# A nanobody interface with a calponin-homology domain protein, mutation by mutation

The target was a calponin-homology (CH) domain-containing protein from Dictyostelia, and the sequence used may represent only one domain of it. The site combined helical surfaces with neighbouring loops, including a stretch near the N-terminus.

Target sequence: MSKNTYDPNYNFGLDADLAAKREATYDKSLEDTTRQWVEGIVGEKVEGDFFEGIRNGIYLCKLGNKIKPGSCKSTVSKMPFVLMENINSFLNFCKSLGVATTDLFMTVDLWELQNKNQVIQTLQAVKRITSGSKPAGRTAPSQPTTSTQFCGNCGNKATPGANFCGSCGNKI

The binder was a nanobody (VHH), which started as: QVQLQESGGGLVQPGGSLRLSCAASGSVSGIILRGWYRQPPGKQREWVATIFLRGRIEYADSVKGRFAISRDNAKNTVYLQMNDLKPEDTAVYYCNAAKDMRQSWGQGTQVTVSS

Residues are numbered sequentially along each chain, not by an antibody scheme. All structures and binding effects here were predicted by a model, so experiments might show something different. Every mutation was in the binder, and each variant was built on and compared with the baseline, the best design up to that point.

## CDR1 and the target's helices

The mutation p.Ile32Leu left predicted binding about unchanged, and the starting design remained the baseline. In CDR1, Ile32 had only grazed target Met84, Thr107 and Val108, whereas leucine settled against Met84. Rearranging the branches of this hydrophobic side chain apparently offered no net advantage.

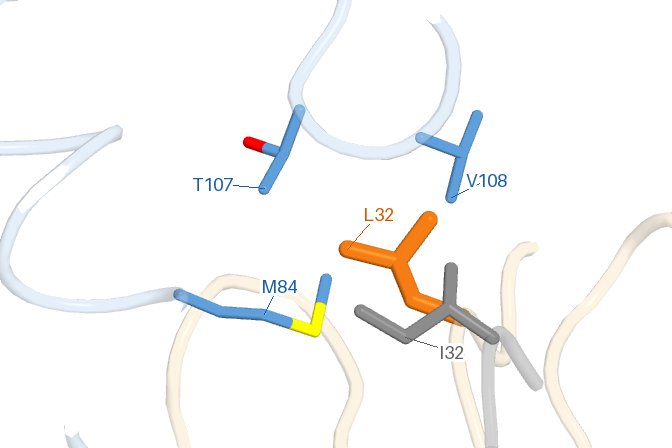
The p.Ile32Leu site, with the old side chain in gray, the new one in orange, and target Met84, Thr107 and Val108 in blue. Here and below, any dashes link polar atoms that lie close in one sampled model; only those that persist from model to model count as bonds in the text.

## CDR2 and the surface around target Trp111 and Glu112

The p.Arg56Pro variant was a far poorer predicted binder. Arg56 had lain against target Arg55, Trp111 and Glu112, with a backbone hydrogen bond to Glu112. Proline touched target Tyr6 and Glu112 but lost that bond, as did neighbouring binder Gly55. Proline lacks an amide hydrogen and restricts the backbone, which probably disturbed the loop more than new contacts elsewhere could offset.

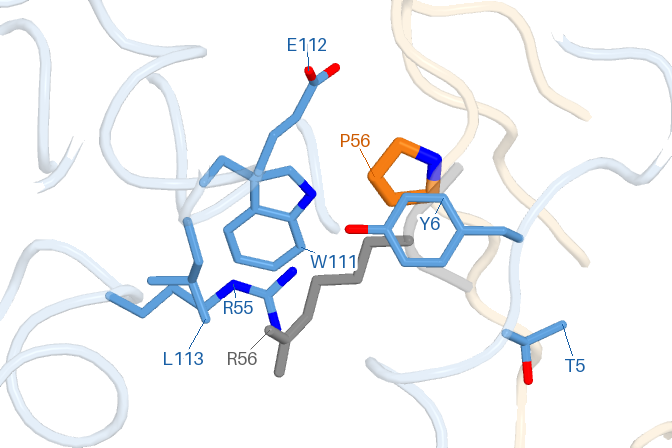
The p.Arg56Pro site with target Tyr6, Arg55, Trp111 and Glu112.

Together, p.Thr50Asp and p.Phe52Gln made the nanobody much less likely to bind, by the model. Thr50 had merely brushed target Pro80, while Phe52 had nestled among Pro80, Met84, Trp111 and Glu112. The variant could not be placed reliably. Polar groups were plausibly a poor match for this largely hydrophobic patch, but neither mutation could be blamed individually.

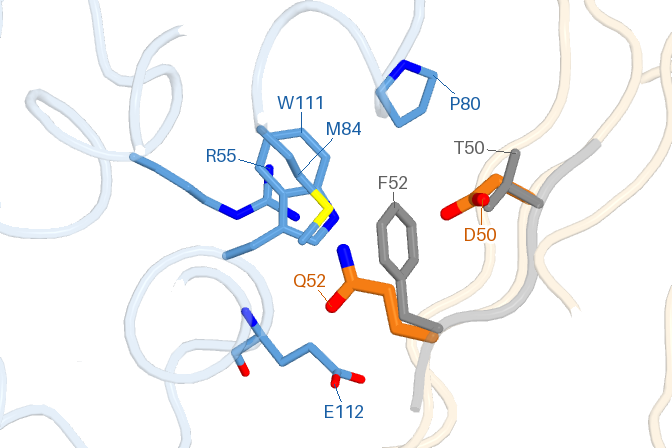
The p.Thr50Asp and p.Phe52Gln variant laid onto the earlier pose, with target Pro80, Met84, Trp111 and Glu112.

With p.Arg56Phe, predicted affinity fell sharply. The mutation removed a positive charge that had sat close to target Arg55, which might have seemed helpful. However, the model found no dependable binding arrangement, so there were no new contacts to explain the result. A rigid ring may have been difficult to accommodate.

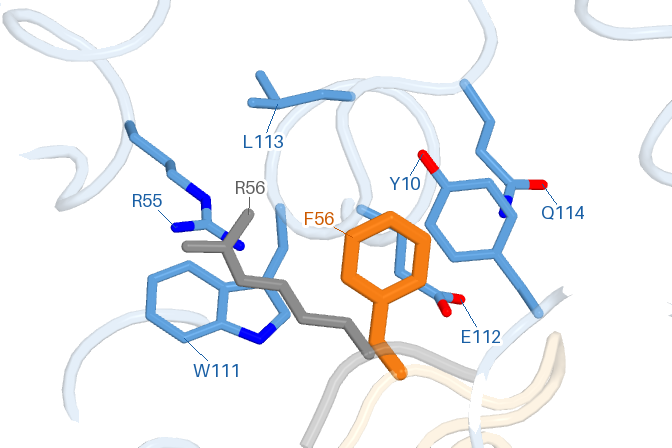
The p.Arg56Phe site with target Tyr10, Arg55, Trp111 and Glu112.

The mutation p.Phe52Leu was predicted to impair binding. Leucine kept contact with target Trp111 and Glu112 but no longer reached Pro80 or Met84. The nanobody shifted, and its Thr50 and Ile32 took up those two contacts. Hydrophobicity alone seemed insufficient: the phenyl ring had spanned both sides of the patch.

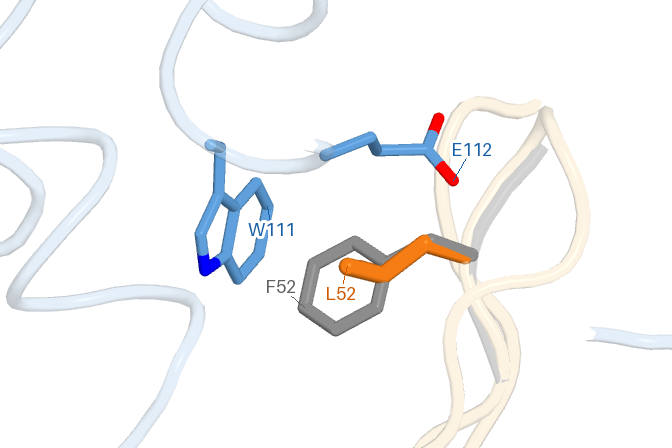
The p.Phe52Leu site with target Trp111 and Glu112, the old binder laid onto the new pose.

Predicted affinity also fell with p.Arg54Ile. Arg54 had formed a salt bridge with target Asp109, although it lay near the like-charged target Arg22. In a shifted pose, isoleucine preserved the packing against target Glu112 and Gln114 and the backbone bond to Glu112, and it added contact with Tyr10. Its side chain could offer Asp109 no polar partner, a likely source of the loss.

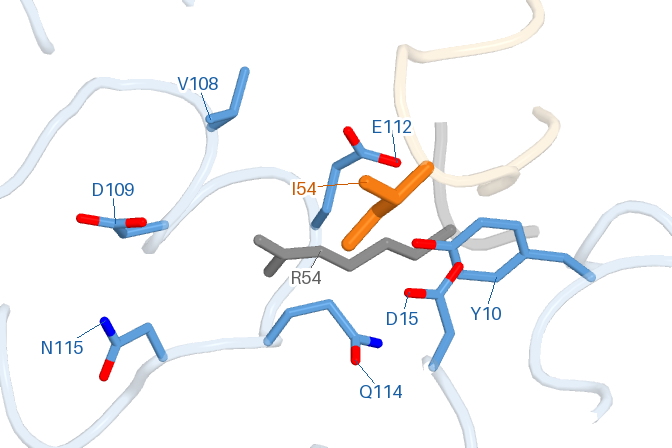
The p.Arg54Ile site with target Tyr10, Asp109, Glu112 and Gln114.

The p.Thr50Gly variant was a better predicted binder and became the baseline. Threonine's marginal contact with target Pro80 disappeared, and glycine made no lasting contact of its own. The gains lay elsewhere: binder Ile32 met target Met84, and binder Arg56 packed against and hydrogen-bonded to target Asn4. Removing the side chain may have let nearby residues settle differently.

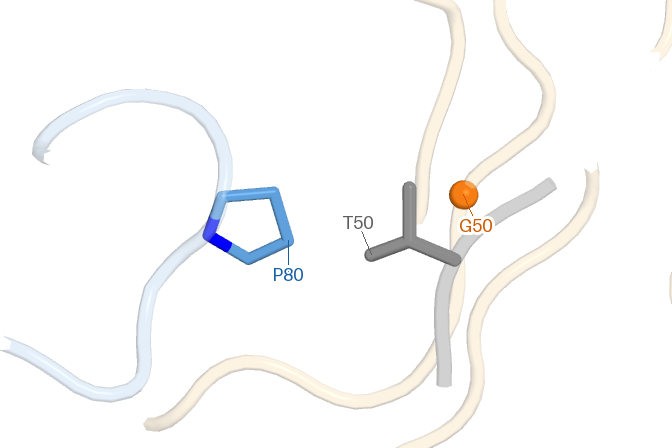
The p.Thr50Gly site beside target Pro80.

On this baseline, p.Phe52Trp was predicted to impair binding severely. Tryptophan retained phenylalanine's partners and also reached target Val108, but neighbouring binder Leu53 lost both its packing against Val108 and its backbone hydrogen bond to target Glu112. The larger ring appeared to crowd out its neighbour. Taken with the leucine result, this suggested a space sized for phenylalanine.

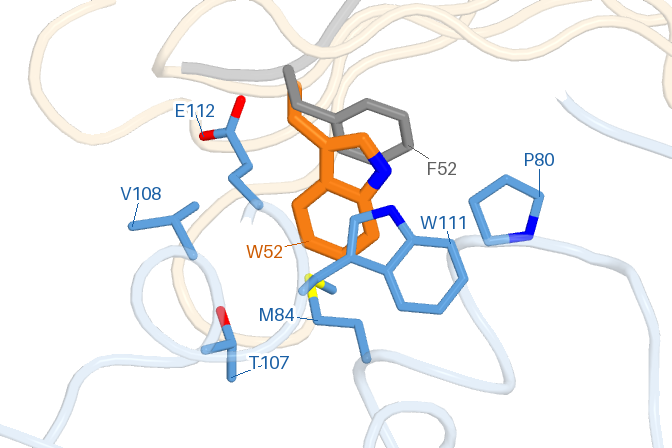
The p.Phe52Trp site with target Pro80, Met84, Val108, Trp111 and Glu112.

## CDR3 near target Phe81, and CDR2 near target Asp109

The mutation p.Met101Leu made binding much less likely, by the model. In CDR3, Met101 had stretched across target Phe81, Met84, Glu85 and Asn88, whereas leucine touched only Phe81 and Asn88. Methionine's flexible, unbranched chain probably followed this helical surface in a way that shorter, branched leucine could not.

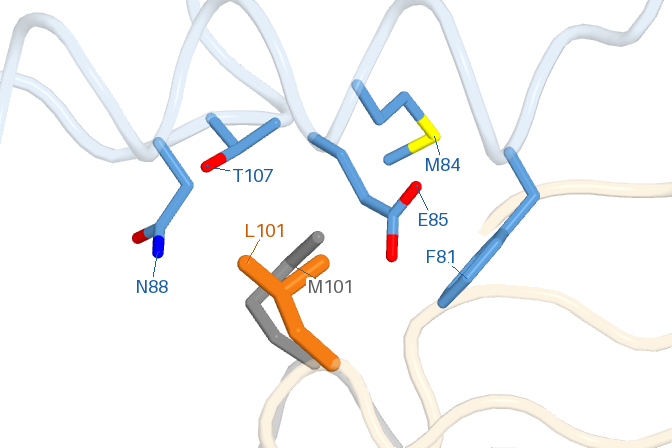
The p.Met101Leu site with target Phe81, Met84, Glu85 and Asn88.

Predicted affinity rose with p.Arg54Tyr, which joined Gly50 in the baseline. Tyrosine replaced the salt bridge to target Asp109 with a hydrogen bond, kept the contacts with Glu112 and Gln114, and added packing against Val108. It also removed the positive charge near target Arg22. Unlike isoleucine, it supplied a hydrophobic surface while still engaging Asp109, a combination that plausibly explained the gain.

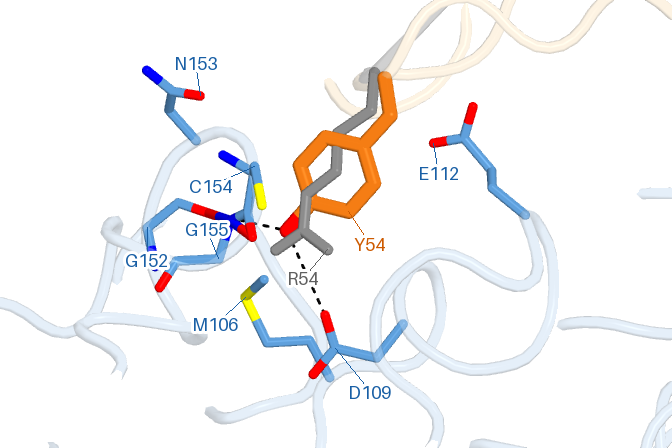
The p.Arg54Tyr site with target Met106, Asp109 and Glu112, the old binder laid onto the new pose.

The p.Arg102Tyr variant was a much poorer predicted binder. Arg102, in CDR3, had scarcely reached target Phe81, and tyrosine made no consistent target contact. The contacts did not explain so large an effect.

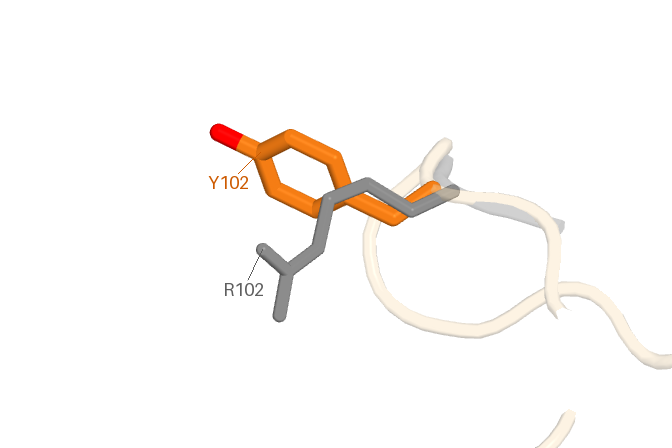
The p.Arg102Tyr site, with no target residue close enough to be drawn.

## CDR2 between the target's N-terminal loop and Glu112

Combining p.Arg56Lys and p.Ala98Val was predicted to impair binding greatly. Lysine kept arginine's contacts with target Tyr6 and Glu112 but lost those with Asn4, including the hydrogen bond. It also stopped packing against target Arg55 while remaining near its charge. In CDR3, Val98 touched target Phe81 as alanine had, but binder Leu33 lost contact with that ring.

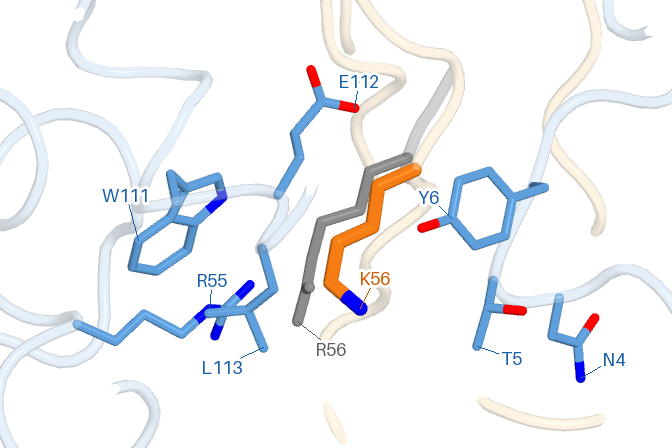
The p.Arg56Lys site in the double variant, with target Asn4, Tyr6, Arg55 and Glu112.

With p.Arg56Lys alone, predicted affinity fell, though less steeply. The same contacts changed at position 56, so lysine seemed to keep arginine's electrostatic cost with fewer compensations. The comparison suggested that Val98 had added to the damage in the pair, perhaps by displacing binder Leu33 from target Phe81.

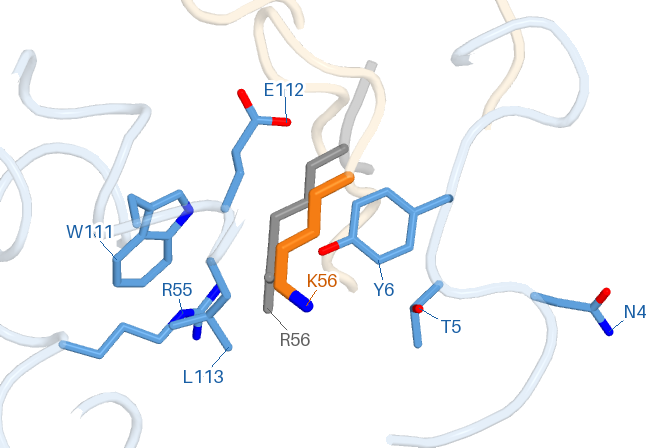
The p.Arg56Lys site in the single variant, with target Asn4, Tyr6, Arg55 and Glu112.

The p.Tyr54Gln variant was far less likely to bind, by the model. Glutamine still lay against target Glu112 and Gln114, and it made backbone hydrogen bonds to Tyr10 and Glu112. Gone were tyrosine's packing against Val108 and its bond to Asp109. As with isoleucine, losing Asp109 accompanied a poorer prediction, suggesting that a polar group helped only if suitably placed.

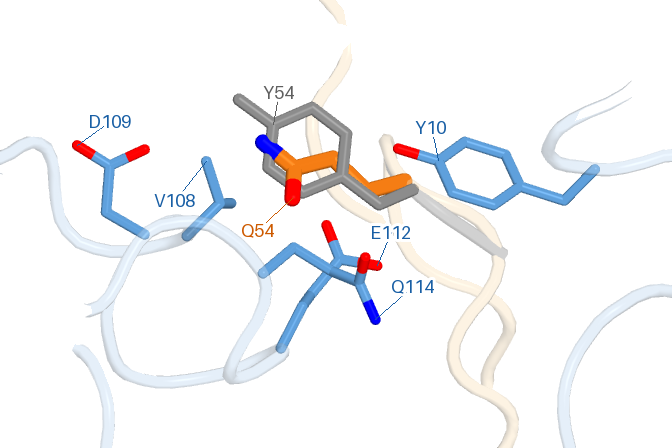
The p.Tyr54Gln site with target Tyr10, Val108, Asp109 and Glu112, the old binder laid onto the new pose.

The pair p.Gly50Thr and p.Arg56Leu was predicted to improve binding and became the baseline. The restored Thr50 had no stable target contact. Leucine gave up the hydrogen bond to target Asn4 but packed against Asn4, Tyr6, Trp111 and Glu112, kept the backbone bond to Glu112, and placed no charge beside Arg55. Binder Leu33, Trp47 and Ile51 gained contacts with target Met84, Met79 and Asp7, respectively, while binder Ile32 and Arg71 lost packing against target Met84 and Tyr10.

Leucine may have relieved repulsion without proline's backbone constraint or phenylalanine's bulk. It was never tested alone, however, so the gain belonged to the pair.

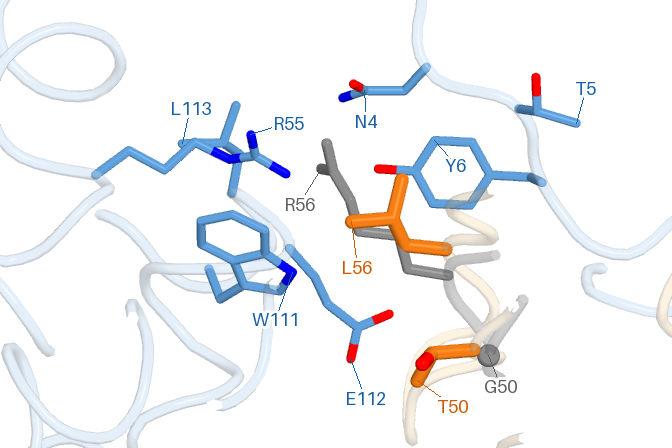
The p.Gly50Thr and p.Arg56Leu variant with target Asn4, Tyr6, Arg55, Trp111 and Glu112.

Predicted affinity fell steeply with p.Leu56Asp and p.Met101Leu together. Aspartate formed a salt bridge with target Arg55, but it sat near the negative Glu112 and lost packing against Asn4, Tyr6 and Trp111. Leu101 again reached only target Phe81 and Asn88. Binder Leu33, Ile51 and Ile57 also lost contacts, although binder Asp61 gained a salt bridge to target Lys78. Because p.Met101Leu alone had been strongly unfavorable earlier, aspartate's share remained uncertain.

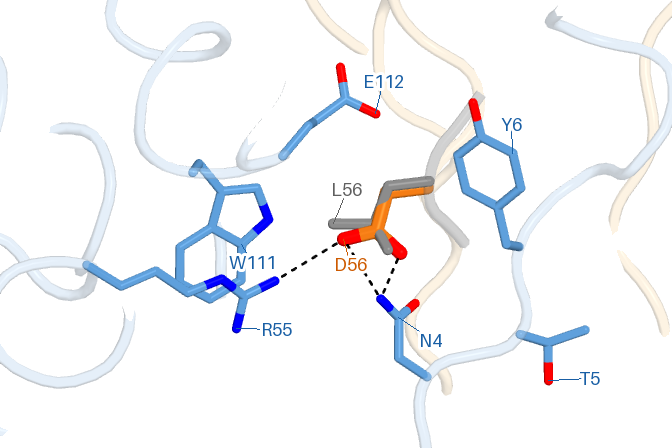
The p.Leu56Asp site with target Asn4, Tyr6, Arg55, Trp111 and Glu112.

## The interface as a whole

The best design differed from the start by p.Arg54Tyr and p.Arg56Leu, position 50 having returned to threonine. It was a far better predicted binder than the starting nanobody, and its interface was modelled with confidence.

Final sequence: QVQLQESGGGLVQPGGSLRLSCAASGSVSGIILRGWYRQPPGKQREWVATIFLYGLIEYADSVKGRFAISRDNAKNTVYLQMNDLKPEDTAVYYCNAAKDMRQSWGQGTQVTVSS

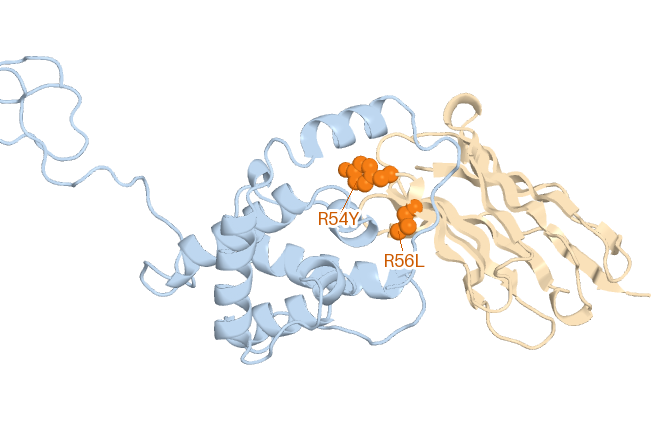
The whole final complex, with the target in pale blue, the binder in pale orange, and the side chains from p.Arg54Tyr and p.Arg56Leu as orange spheres.

CDR2 carried much of this interface. Binder residues 53 to 56 made backbone hydrogen bonds to target Glu112, while binder Gly55 and Ile57 paired with the backbone of target Asp7 and Thr5. Salt bridges joined binder Glu58 to target Arg55 and binder Arg71 to target Asp7. Binder Leu33, Met101 and Gln103 gathered around target Phe81, and framework Tyr37 and Trp47 covered target Met79.

Among the side chains tried, the predictions favored phenylalanine at binder position 52 to span the hydrophobic patch, tyrosine at 54 to combine packing with a bond to target Asp109, and flexible methionine at 101 to follow the helix. At 56 they favored a medium-sized, uncharged leucine, at least alongside Thr50. They argued against a smaller or larger residue at 52, giving up the Asp109 interaction at 54, and proline, phenylalanine or lysine at 56. In CDR3, they disfavored leucine at 101, tyrosine at 102 and probably valine at 98.